# Substitutions in a nanobody designed against ThiD

The target is hydroxymethylpyrimidine/phosphomethylpyrimidine kinase (ThiD) from *Aquifex aeolicus*.

Target sequence: MIALSIAGFDNSGGAGTLADIRTFKHFGIYGVAVITALAVQNTQKVYEVFPIPPDVVKEELKAIFEDFPIKGVKIGMLANKEIAEVVYETLKSKKTNFIVLDPVFRSKSGRELLSEEGVEFLKSEFIKIVDLITPNVPEAEILCGEEIKSLEDVKNCAQKIYSLGAKSVLIKGGHLKGNYAIDILYDGKSFYEFKAPKIAGKTPRGTGCVYSSAILANYLRHKDLIKAIKTAKDFITEAIKNSKKLGKGYEIMDF

Starting nanobody, numbered sequentially along the chain: EVQLVESGGRLVRTGGSLRLSCAASGSTFSIYAMGWFRQAPGKEREVVAAINRKGGSTWHADFVKGRFTISRDNAKNTVYLQMNSLKPEDTAVYYCAADYEGYEFDYWGQGTQVTVSS

Modelled complex:
Amino acid sequence: MIALSIAGFDNSGGAGTLADIRTFKHFGIYGVAVITALAVQNTQKVYEVFPIPPDVVKEELKAIFEDFPIKGVKIGMLANKEIAEVVYETLKSKKTNFIVLDPVFRSKSGRELLSEEGVEFLKSEFIKIVDLITPNVPEAEILCGEEIKSLEDVKNCAQKIYSLGAKSVLIKGGHLKGNYAIDILYDGKSFYEFKAPKIAGKTPRGTGCVYSSAILANYLRHKDLIKAIKTAKDFITEAIKNSKKLGKGYEIMDF
Amino acid sequence: EVQLVESGGRLVRTGGSLRLSCAASGSTFSIYAMGWFRQAPGKEREVVAAINRKGGSTWHADFVKGRFTISRDNAKNTVYLQMNSLKPEDTAVYYCAADYEGYEFDYWGQGTQVTVSS
Repeated sequence: MIALSIAGFDNSGGAGTLADIRTFKHFGIYGVAVITALAVQNTQKVYEVFPIPPDVVKEELKAIFEDFPIKGVKIGMLANKEIAEVVYETLKSKKTNFIVLDPVFRSKSGRELLSEEGVEFLKSEFIKIVDLITPNVPEAEILCGEEIKSLEDVKNCAQKIYSLGAKSVLIKGGHLKGNYAIDILYDGKSFYEFKAPKIAGKTPRGTGCVYSSAILANYLRHKDLIKAIKTAKDFITEAIKNSKKLGKGYEIMDF
Repeated sequence: EVQLVESGGRLVRTGGSLRLSCAASGSTFSIYAMGWFRQAPGKEREVVAAINRKGGSTWHADFVKGRFTISRDNAKNTVYLQMNSLKPEDTAVYYCAADYEGYEFDYWGQGTQVTVSS
């Protein structure tokens, strides 16, 4: 079983392709990668992000797909429209089993991680080949074009994102209930809730990357999306609890 | 990076009222759900109230329900905790916290002391 990570390269290892590959390995999935951007960073700050030339991304994809039988794809940071187009054109012609998109538009600090034109292309075209899209609430609002103020709004937004073409929609942290985070899945038929306690005192980077990669890995193992999300949510909760300060800055999930 | 600074904690008599504020800086405040937590000496930190990014949904712990109200003003980058009918049991350091990804509270303030005297 082989999975492909298409994401930025975080050289600190906390997020991006390194985190994705580590997550696949943890669940017994052989991971391969296509790099969309180089992020020069450590556990304290991001110094610079260099998008990979789209033609190079295209050659990375070509090299991987001609050699490996890719069963699942996890997509993270795409950087710009040109890279998103290359990825889209490649994937729409391939017969992979499952495509997970983590729609990384902005960092926690507000840094743009996909251009406005890239976001519009994602909403209008790219989303149509996606089996599961995993936005957080801000990302979901961008995708559905509406503000989320209540659980009902989360559900309405999930349905609207589904209508754009994704086969299923997982809105992360869409409902607050005490110190629990509740993720809402819409699979085109029903809504499902996934809850776990929020962890105080730990702030590791890469939680979205690890969560989406764990969902893909467990879907490939079980062929059951509900079970895959539940397993992945339990895993990310424990990984956050066990995260370590390996450098001078934020924690890293070491698993 | 968002920074959170709580203010308004002070000594108040039983039955009194107090309003805590938490000012955010460094990032767009409206992308965060917010919570208030408290920690009394020798006790674990506990959630008091939470509010979603836009303010349309709130949650309050049973031990403060009807007495405390969380609110936010995104134009001022501030979250509030209105505390009414205060009891000695409410004596604690109160912290605000911000949640972006829904898995954990990512950023925390340094706290403000509330003391309720009999």

All structures and binding outcomes here are predictions, with no experimental measurements behind them.

## Tyrosine in place of Ile31, serine in place of Asn52 and Lys54

Against the target, this nanobody variant is predicted to perform worse than the starting sequence, which remains the working design. Neither docks in a reliable orientation, so contacts cannot explain the difference.

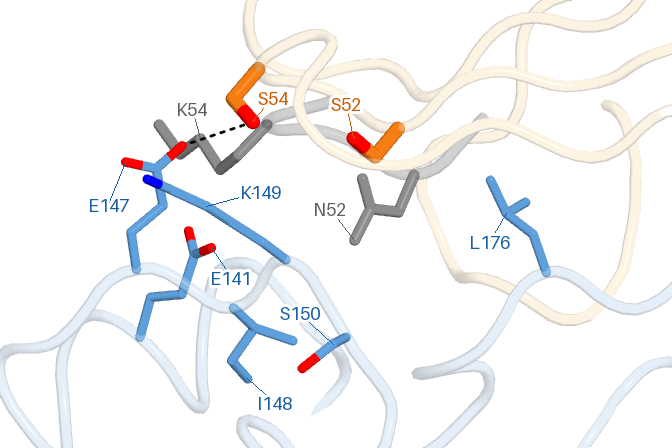
Serine at binder positions 52 and 54, with old side chains gray, new ones orange and target residues, including Lys149 and Leu176, blue. Only one of the repeated predictions is pictured each time, with dashes for its possible hydrogen bonds; some don't hold up in repeat predictions, and the text doesn't count them.

## Serine in place of Asn52 and Lys54

With only these two CDR2 serines installed, the nanobody is expected to be an inferior binder. Its placement is again uncertain, but the pair is unfavorable even without Tyr31.

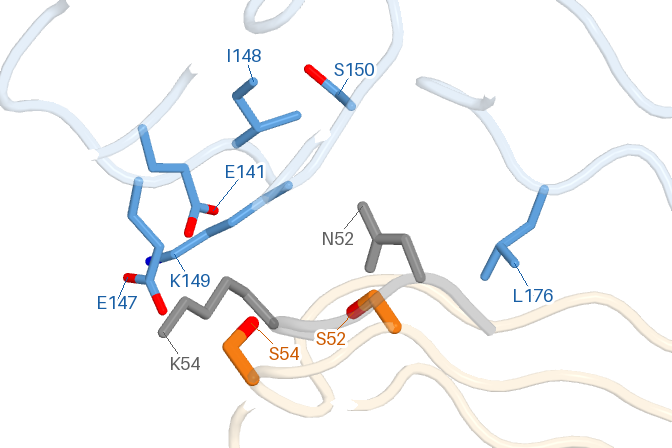
Serine at binder positions 52 and 54, with target Glu147, Lys149 and Leu176.

## Glutamine in place of Trp59, methionine in place of Asp99, leucine in place of Tyr100 and Asp106

Consider these four substitutions together: they hurt predicted binding and are dropped. The binder loses two aromatic rings and two negative charges, but no dependable model shows which loss matters.

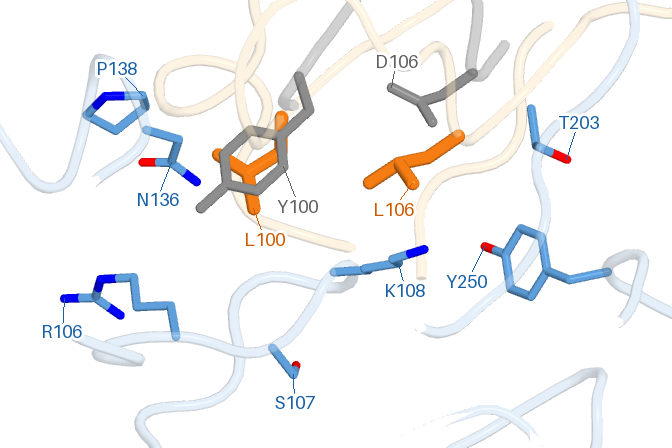
Leucine at binder positions 100 and 106, with target Lys108, Asn136 and Pro138.

## Serine in place of Asn52 and Lys54, tryptophan in place of Phe105

The Ser52/Ser54/Trp105 variant is predicted to perform on par with the working design and is not adopted. Because the serines alone are unfavorable, the larger CDR3 ring appears to offset their cost, although the binding geometry remains unresolved.

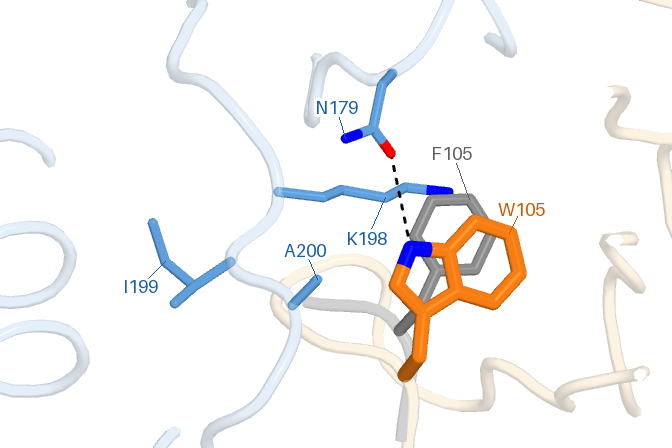
Tryptophan in place of binder Phe105, with target Asn179, Lys198 and Ile199.

## Aspartate in place of Ile31, tyrosine in place of Asn52, serine in place of Lys54 and Glu101

With this set installed, the nanobody is predicted to be a far superior binder and becomes the working design. It now adopts a well-defined orientation. In CDR2, Tyr52 lies against target Ile148, Lys149, Ser150 and Leu176 and hydrogen bonds to the target backbone at Gly174 and Leu176. Binder Ser54 meets target Glu147 and Lys149.

Binder Asp31 only grazes target Pro138, as binder Ser101 does target Asn136, Lys172 and Thr207. Tyrosine plausibly suits these loops by offering both a ring for packing and a hydroxyl for exposed backbone, but its contribution is not isolated.

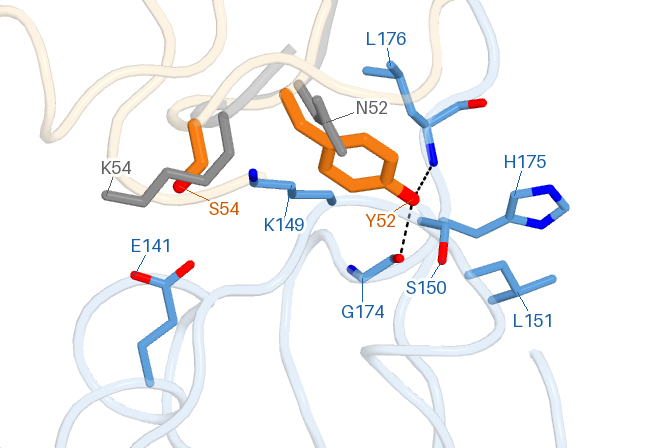
Tyrosine and serine at binder positions 52 and 54, with target Lys149, Gly174 and Leu176.

## Phenylalanine in place of Ser27, leucine in place of Glu104

This pair slightly weakens predicted binding and is not kept. Binder position 27, in CDR1, makes no lasting contact either way. In CDR3, Leu104 keeps contact with target Pro204 and adds Thr203 and Ile240, but gives up the glutamate's salt bridge to target Lys108. The new packing may not quite repay that loss, or Phe27 may carry its own cost.

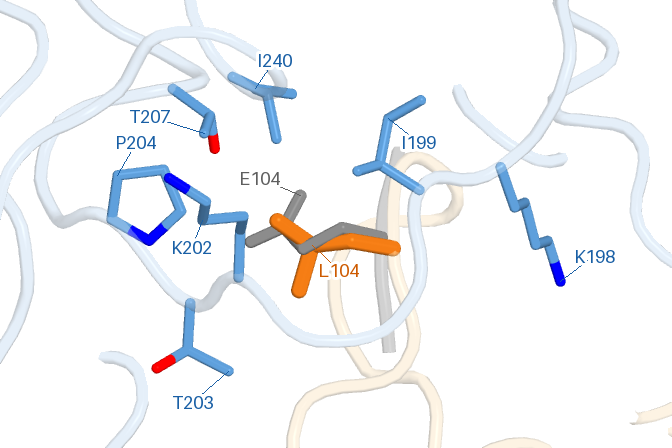
Leucine in place of binder Glu104, with target Thr203, Pro204 and Ile240.

## Arginine in place of Ser27, leucine in place of Glu104

Against the target, the Arg27/Leu104 variant is computed to roughly match the working design, which stays unchanged. Binder Leu104 again trades the salt bridge for contact with target Ile240. Binder Arg27 sits near the like charge of target Arg106, without an evident net penalty. Elsewhere, new contacts with target Ser109 and Gly110 accompany lost ones with Gly178 and Asn179.

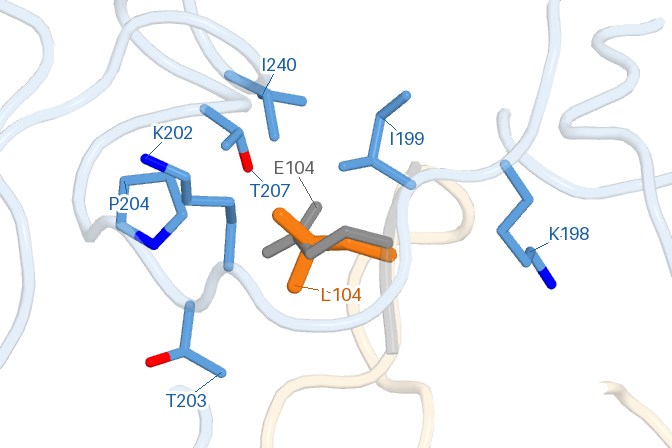
Leucine in place of binder Glu104, with target Ile199, Pro204 and Ile240.

## Leucine in place of Ala50 and Glu104

With both leucines installed, the nanobody is expected to be a superior binder, and both are carried forward. In CDR2, Ala50 reaches only target Leu176, whereas Leu50 also reaches Lys177. Binder Ala33 joins the packing on target Leu176, and one hydrogen bond from binder Tyr52 shifts from the target backbone at Leu176 to Leu151.

Binder Leu104 contacts target Thr203, Pro204 and Ile240. Since it brings no gain in either earlier pairing, fuller packing by Leu50 is the likelier cause.

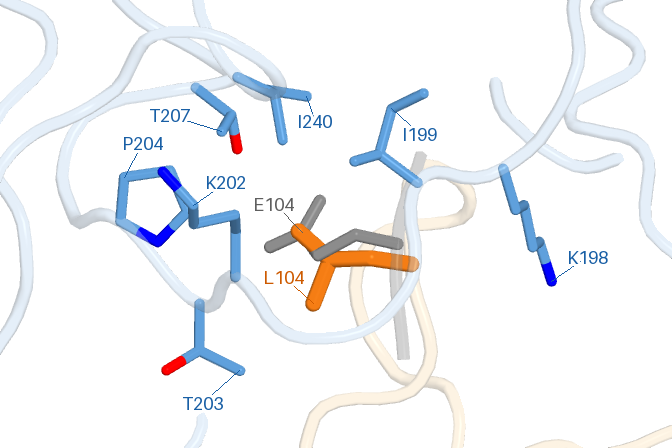
Leucine in place of binder Glu104, with target Thr203, Pro204 and Ile240.

## Phenylalanine in place of Tyr52, asparagine in place of Arg53, tyrosine in place of Ser54, glutamate in place of Trp59, serine in place of Leu104

Together, these substitutions severely hurt predicted binding and are rejected. The nanobody no longer docks reliably. It lacks the Tyr52 hydroxyl, the Arg53 charge that pairs with target Glu141, the Trp59 ring that covers target Lys177 and Gly178, and the leucine beside target Ile240. No single loss can be blamed.

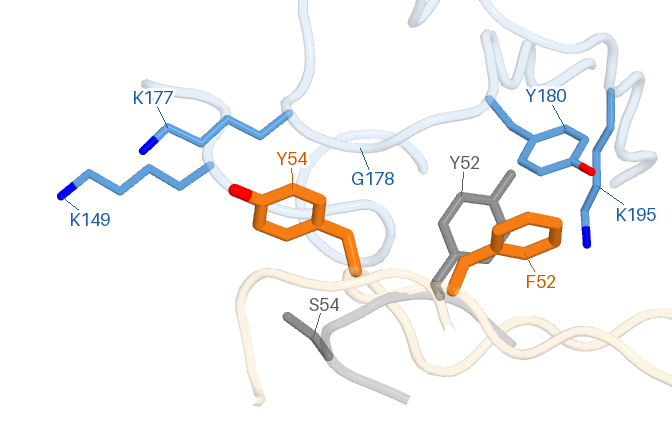
Phenylalanine and tyrosine at binder positions 52 and 54, with the old binder superimposed on the new pose beside target Lys149, Lys177 and Tyr180.

## Phenylalanine in place of Ser27, aspartate in place of Ser30, alanine in place of Leu50

The Phe27/Asp30/Ala50 variant is predicted to perform far worse than the working design. Neither new CDR1 residue holds a target contact. Binder Ala50 falls short of target Lys177, while binder Ala33 and Tyr52 lose their packing on target Leu176 and Ile148, respectively. This suggests that Leu50, which is retained, also supports its neighbors' contacts.

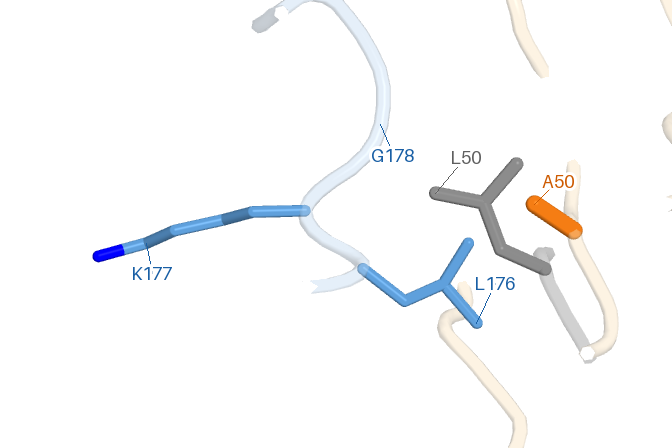
Alanine in place of binder Leu50, with target Leu176, Lys177 and Gly178.

## Glutamate in place of Thr28, Ser57 and Ser101, phenylalanine in place of Leu104, histidine in place of Tyr107

With these five installed, the nanobody is modelled as a superior binder and becomes the working design. Binder Phe104 keeps the leucine's contacts and adds target Thr207, consistent with room for a larger hydrophobic group. Neighboring Tyr103 gains contact with target Ile240 and a main-chain hydrogen bond with target Ile199, but loses its bond to Lys172.

Binder Glu101 hydrogen bonds to target Asn136. Binder Glu57 bonds to the target backbone at Leu151 while preserving main-chain pairing with Lys149. Binder Glu28 and His107 make little or no contact. The gain belongs to the set as a whole.

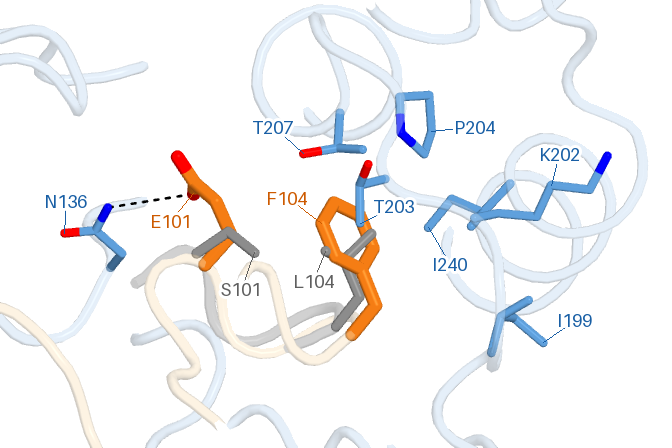
Glutamate and phenylalanine at binder positions 101 and 104, with target Asn136, Pro204, Thr207 and Ile240.

## Aspartate in place of Ala61, tyrosine in place of His107

This pair leaves predicted binding essentially unchanged and is not adopted. Binder framework position 61 has no persistent contact with either side chain, and the restored Tyr107 only brushes target Lys108. Both positions appear peripheral.

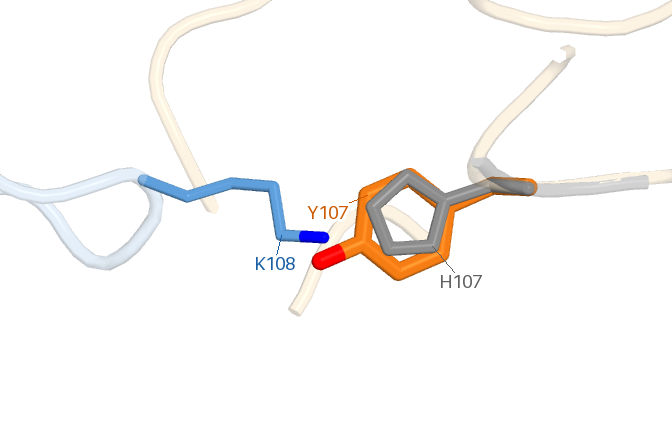
Tyrosine in place of binder His107, with target Lys108.

## Phenylalanine in place of Ser27 and Tyr103, threonine in place of Glu28, aspartate in place of Ser30, isoleucine in place of Asp31

Against the target, this variant is predicted to perform slightly better than the working design and replaces it. Binder Phe103 keeps contact with target Thr207, Tyr211 and Ile240 and adds Lys172 and Ile236, although the main-chain bond to target Ile199 is lost. A ring without a hydroxyl may better suit this partly nonpolar surface.

In CDR1, Ile31 rests on target Pro138, which aspartate only grazes, and binder Tyr32 bonds to the target backbone at Lys108. Binder positions 27, 28 and 30 make little or no contact, so the small gain plausibly comes from Ile31, Phe103 or both.

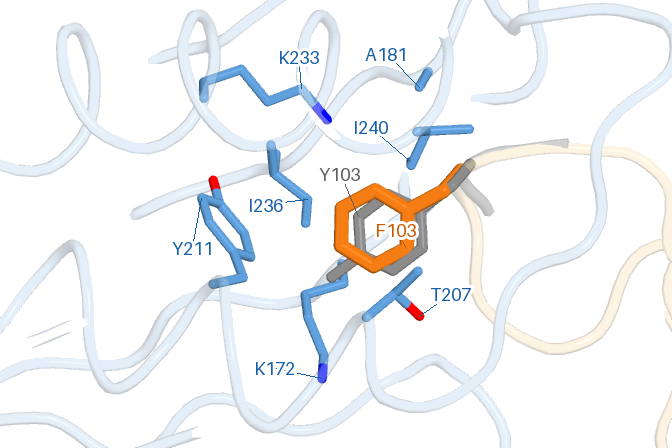
Phenylalanine in place of binder Tyr103, with target Lys172, Tyr211, Ile236 and Ile240.

## Serine in place of Asp30, aspartate in place of Ile31, phenylalanine in place of Tyr100

With Ser30, Asp31 and Phe100 installed, the nanobody is expected to be an equivalent binder, and the working design stands. In CDR3, Phe100 retains target Lys108 but loses Asn136 and Pro138. Binder Asp31 also loosens contact with that proline, so these contacts seem to contribute little.

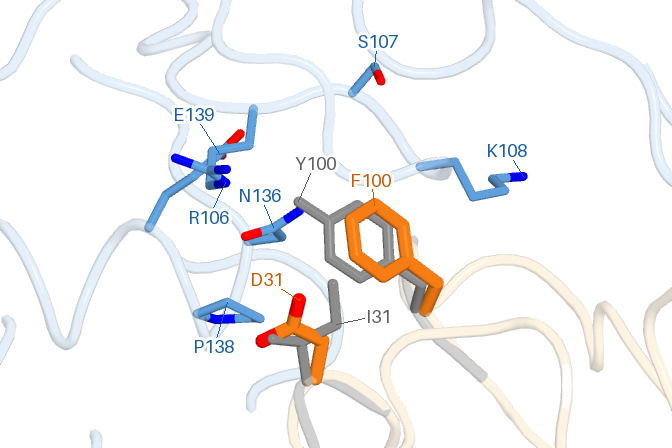
Aspartate and phenylalanine at binder positions 31 and 100, with target Lys108, Asn136 and Pro138.

## Serine in place of Asp30, aspartate in place of Ile31, phenylalanine in place of Tyr52

Consider the same CDR1 pair with Phe52: the combination hurts predicted binding and is dropped. The ring still lies against target Lys149, Ser150 and Leu176, exchanging Ile148 for Val154, but cannot hydrogen bond to the target backbone at Leu151 and Gly174. Because the CDR1 pair is tolerated in the preceding variant, the missing hydroxyl is the probable cause.

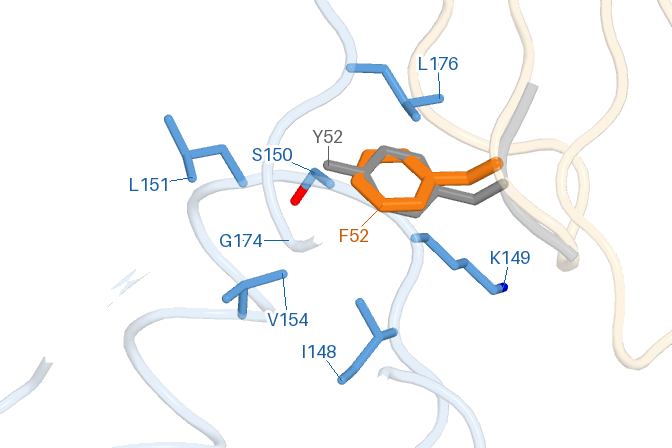
Phenylalanine in place of binder Tyr52, with target Leu151, Val154, Gly174 and Leu176.

## Methionine in place of Trp59

The Met59 variant is computed to perform on par with the working design, which keeps tryptophan. Contact from this CDR2 position moves from target Lys177 and Gly178 to Leu176. New CDR3 hydrogen bonds to target Asn136, Thr207 and Gly208 accompany losses elsewhere, so a flexible hydrophobic side chain appears to serve about as well as the ring.

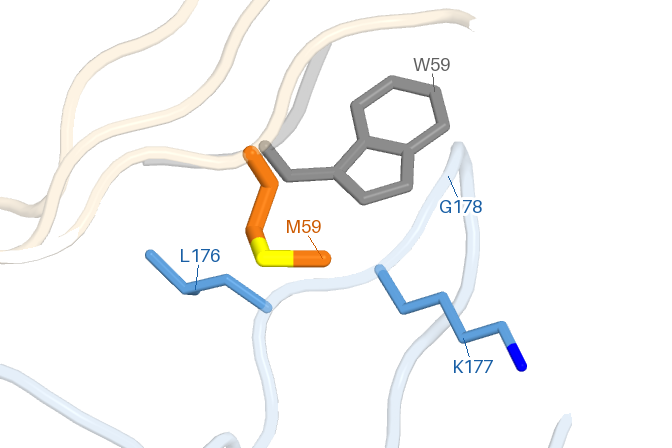
Methionine in place of binder Trp59, with target Leu176, Lys177 and Gly178.

## Serine in place of Asp30, aspartate in place of Ile31, threonine in place of Ser54

With Ser30, Asp31 and Thr54 installed, the nanobody is predicted to bind equivalently, and none is kept. Binder Thr54 preserves the serine's contacts with target Glu147 and Lys149 and adds a hydrogen bond to the target backbone at Ile148. Packing on target Pro138 diminishes, and the extra bond yields no net advantage.

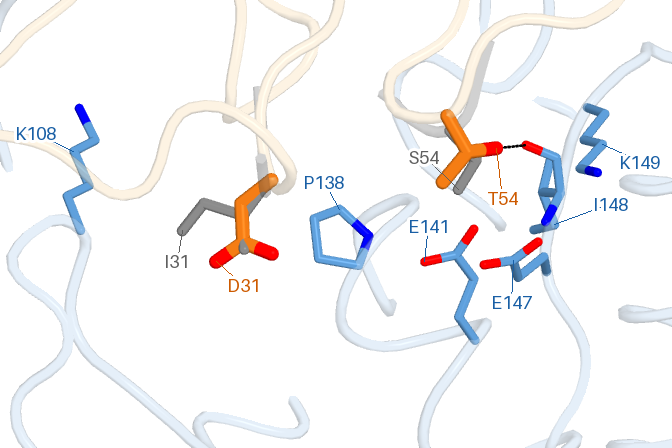
Aspartate and threonine at binder positions 31 and 54, with target Pro138, Glu147, Ile148 and Lys149.

## Serine in place of Asp30, aspartate in place of Ile31, valine in place of Ala33

This combination greatly weakens predicted binding and is rejected. In the working design, Ala33 of CDR1 sits against target Leu176, whereas the variant has no reliable docking geometry. Since Ser30 and Asp31 are tolerated in other variants, the branched valine is probably too bulky for this site.

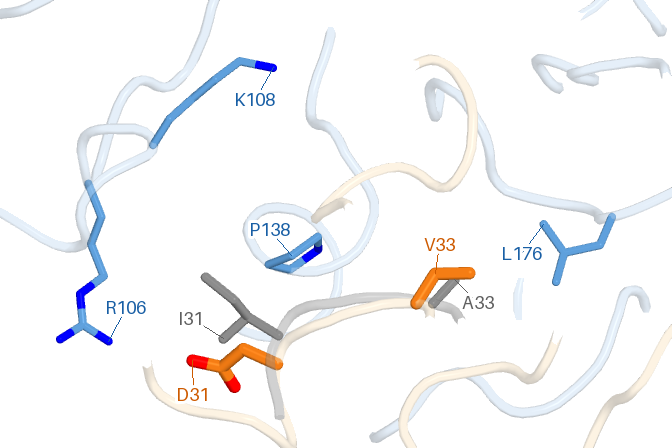
Aspartate and valine at binder positions 31 and 33, with target Pro138 and Leu176.

## The resulting design and the target's preferences

The best design overall is predicted to bind far better than the start. It carries forward Phe27, Asp30, Leu50, Tyr52, Ser54, Glu57, Phe103, Phe104 and His107.

Final sequence: EVQLVESGGRLVRTGGSLRLSCAASGFTFDIYAMGWFRQAPGKEREVVALIYRSGGETWHADFVKGRFTISRDNAKNTVYLQMNSLKPEDTAVYYCAADYEGFFFDHWGQGTQVTVSS

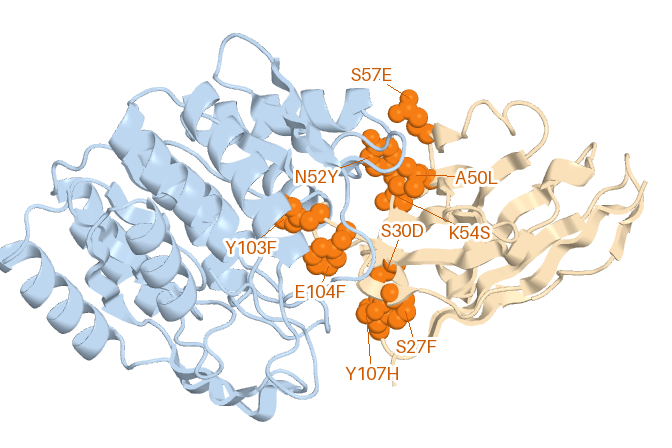
The final complex, with the target pale blue, the binder pale orange and side chains that differ from the start as orange spheres.

The predictions favor a binder that engages two patches. At the target loops around Lys149 and Leu176, they favor tyrosine at binder position 52 for packing and hydrogen bonds to the backbone, a space-filling leucine at 50 and a small alanine at 33. At the target surface formed by Pro204, Thr207, Tyr211, Ile236 and Ile240, they favor hydrophobic rings at binder positions 103 and 104, though neither is tested alone.

Binder Arg53, Asp99 and Asp106 form modelled salt bridges with target Glu141, Lys198 and Lys108, respectively, and appear worth preserving. Binder position 54 accepts serine or threonine, 59 tryptophan or methionine, and 100 tyrosine or phenylalanine. The predictions argue against removing the hydroxyl at 52, shrinking 50, enlarging 33 or stripping several established contacts at once.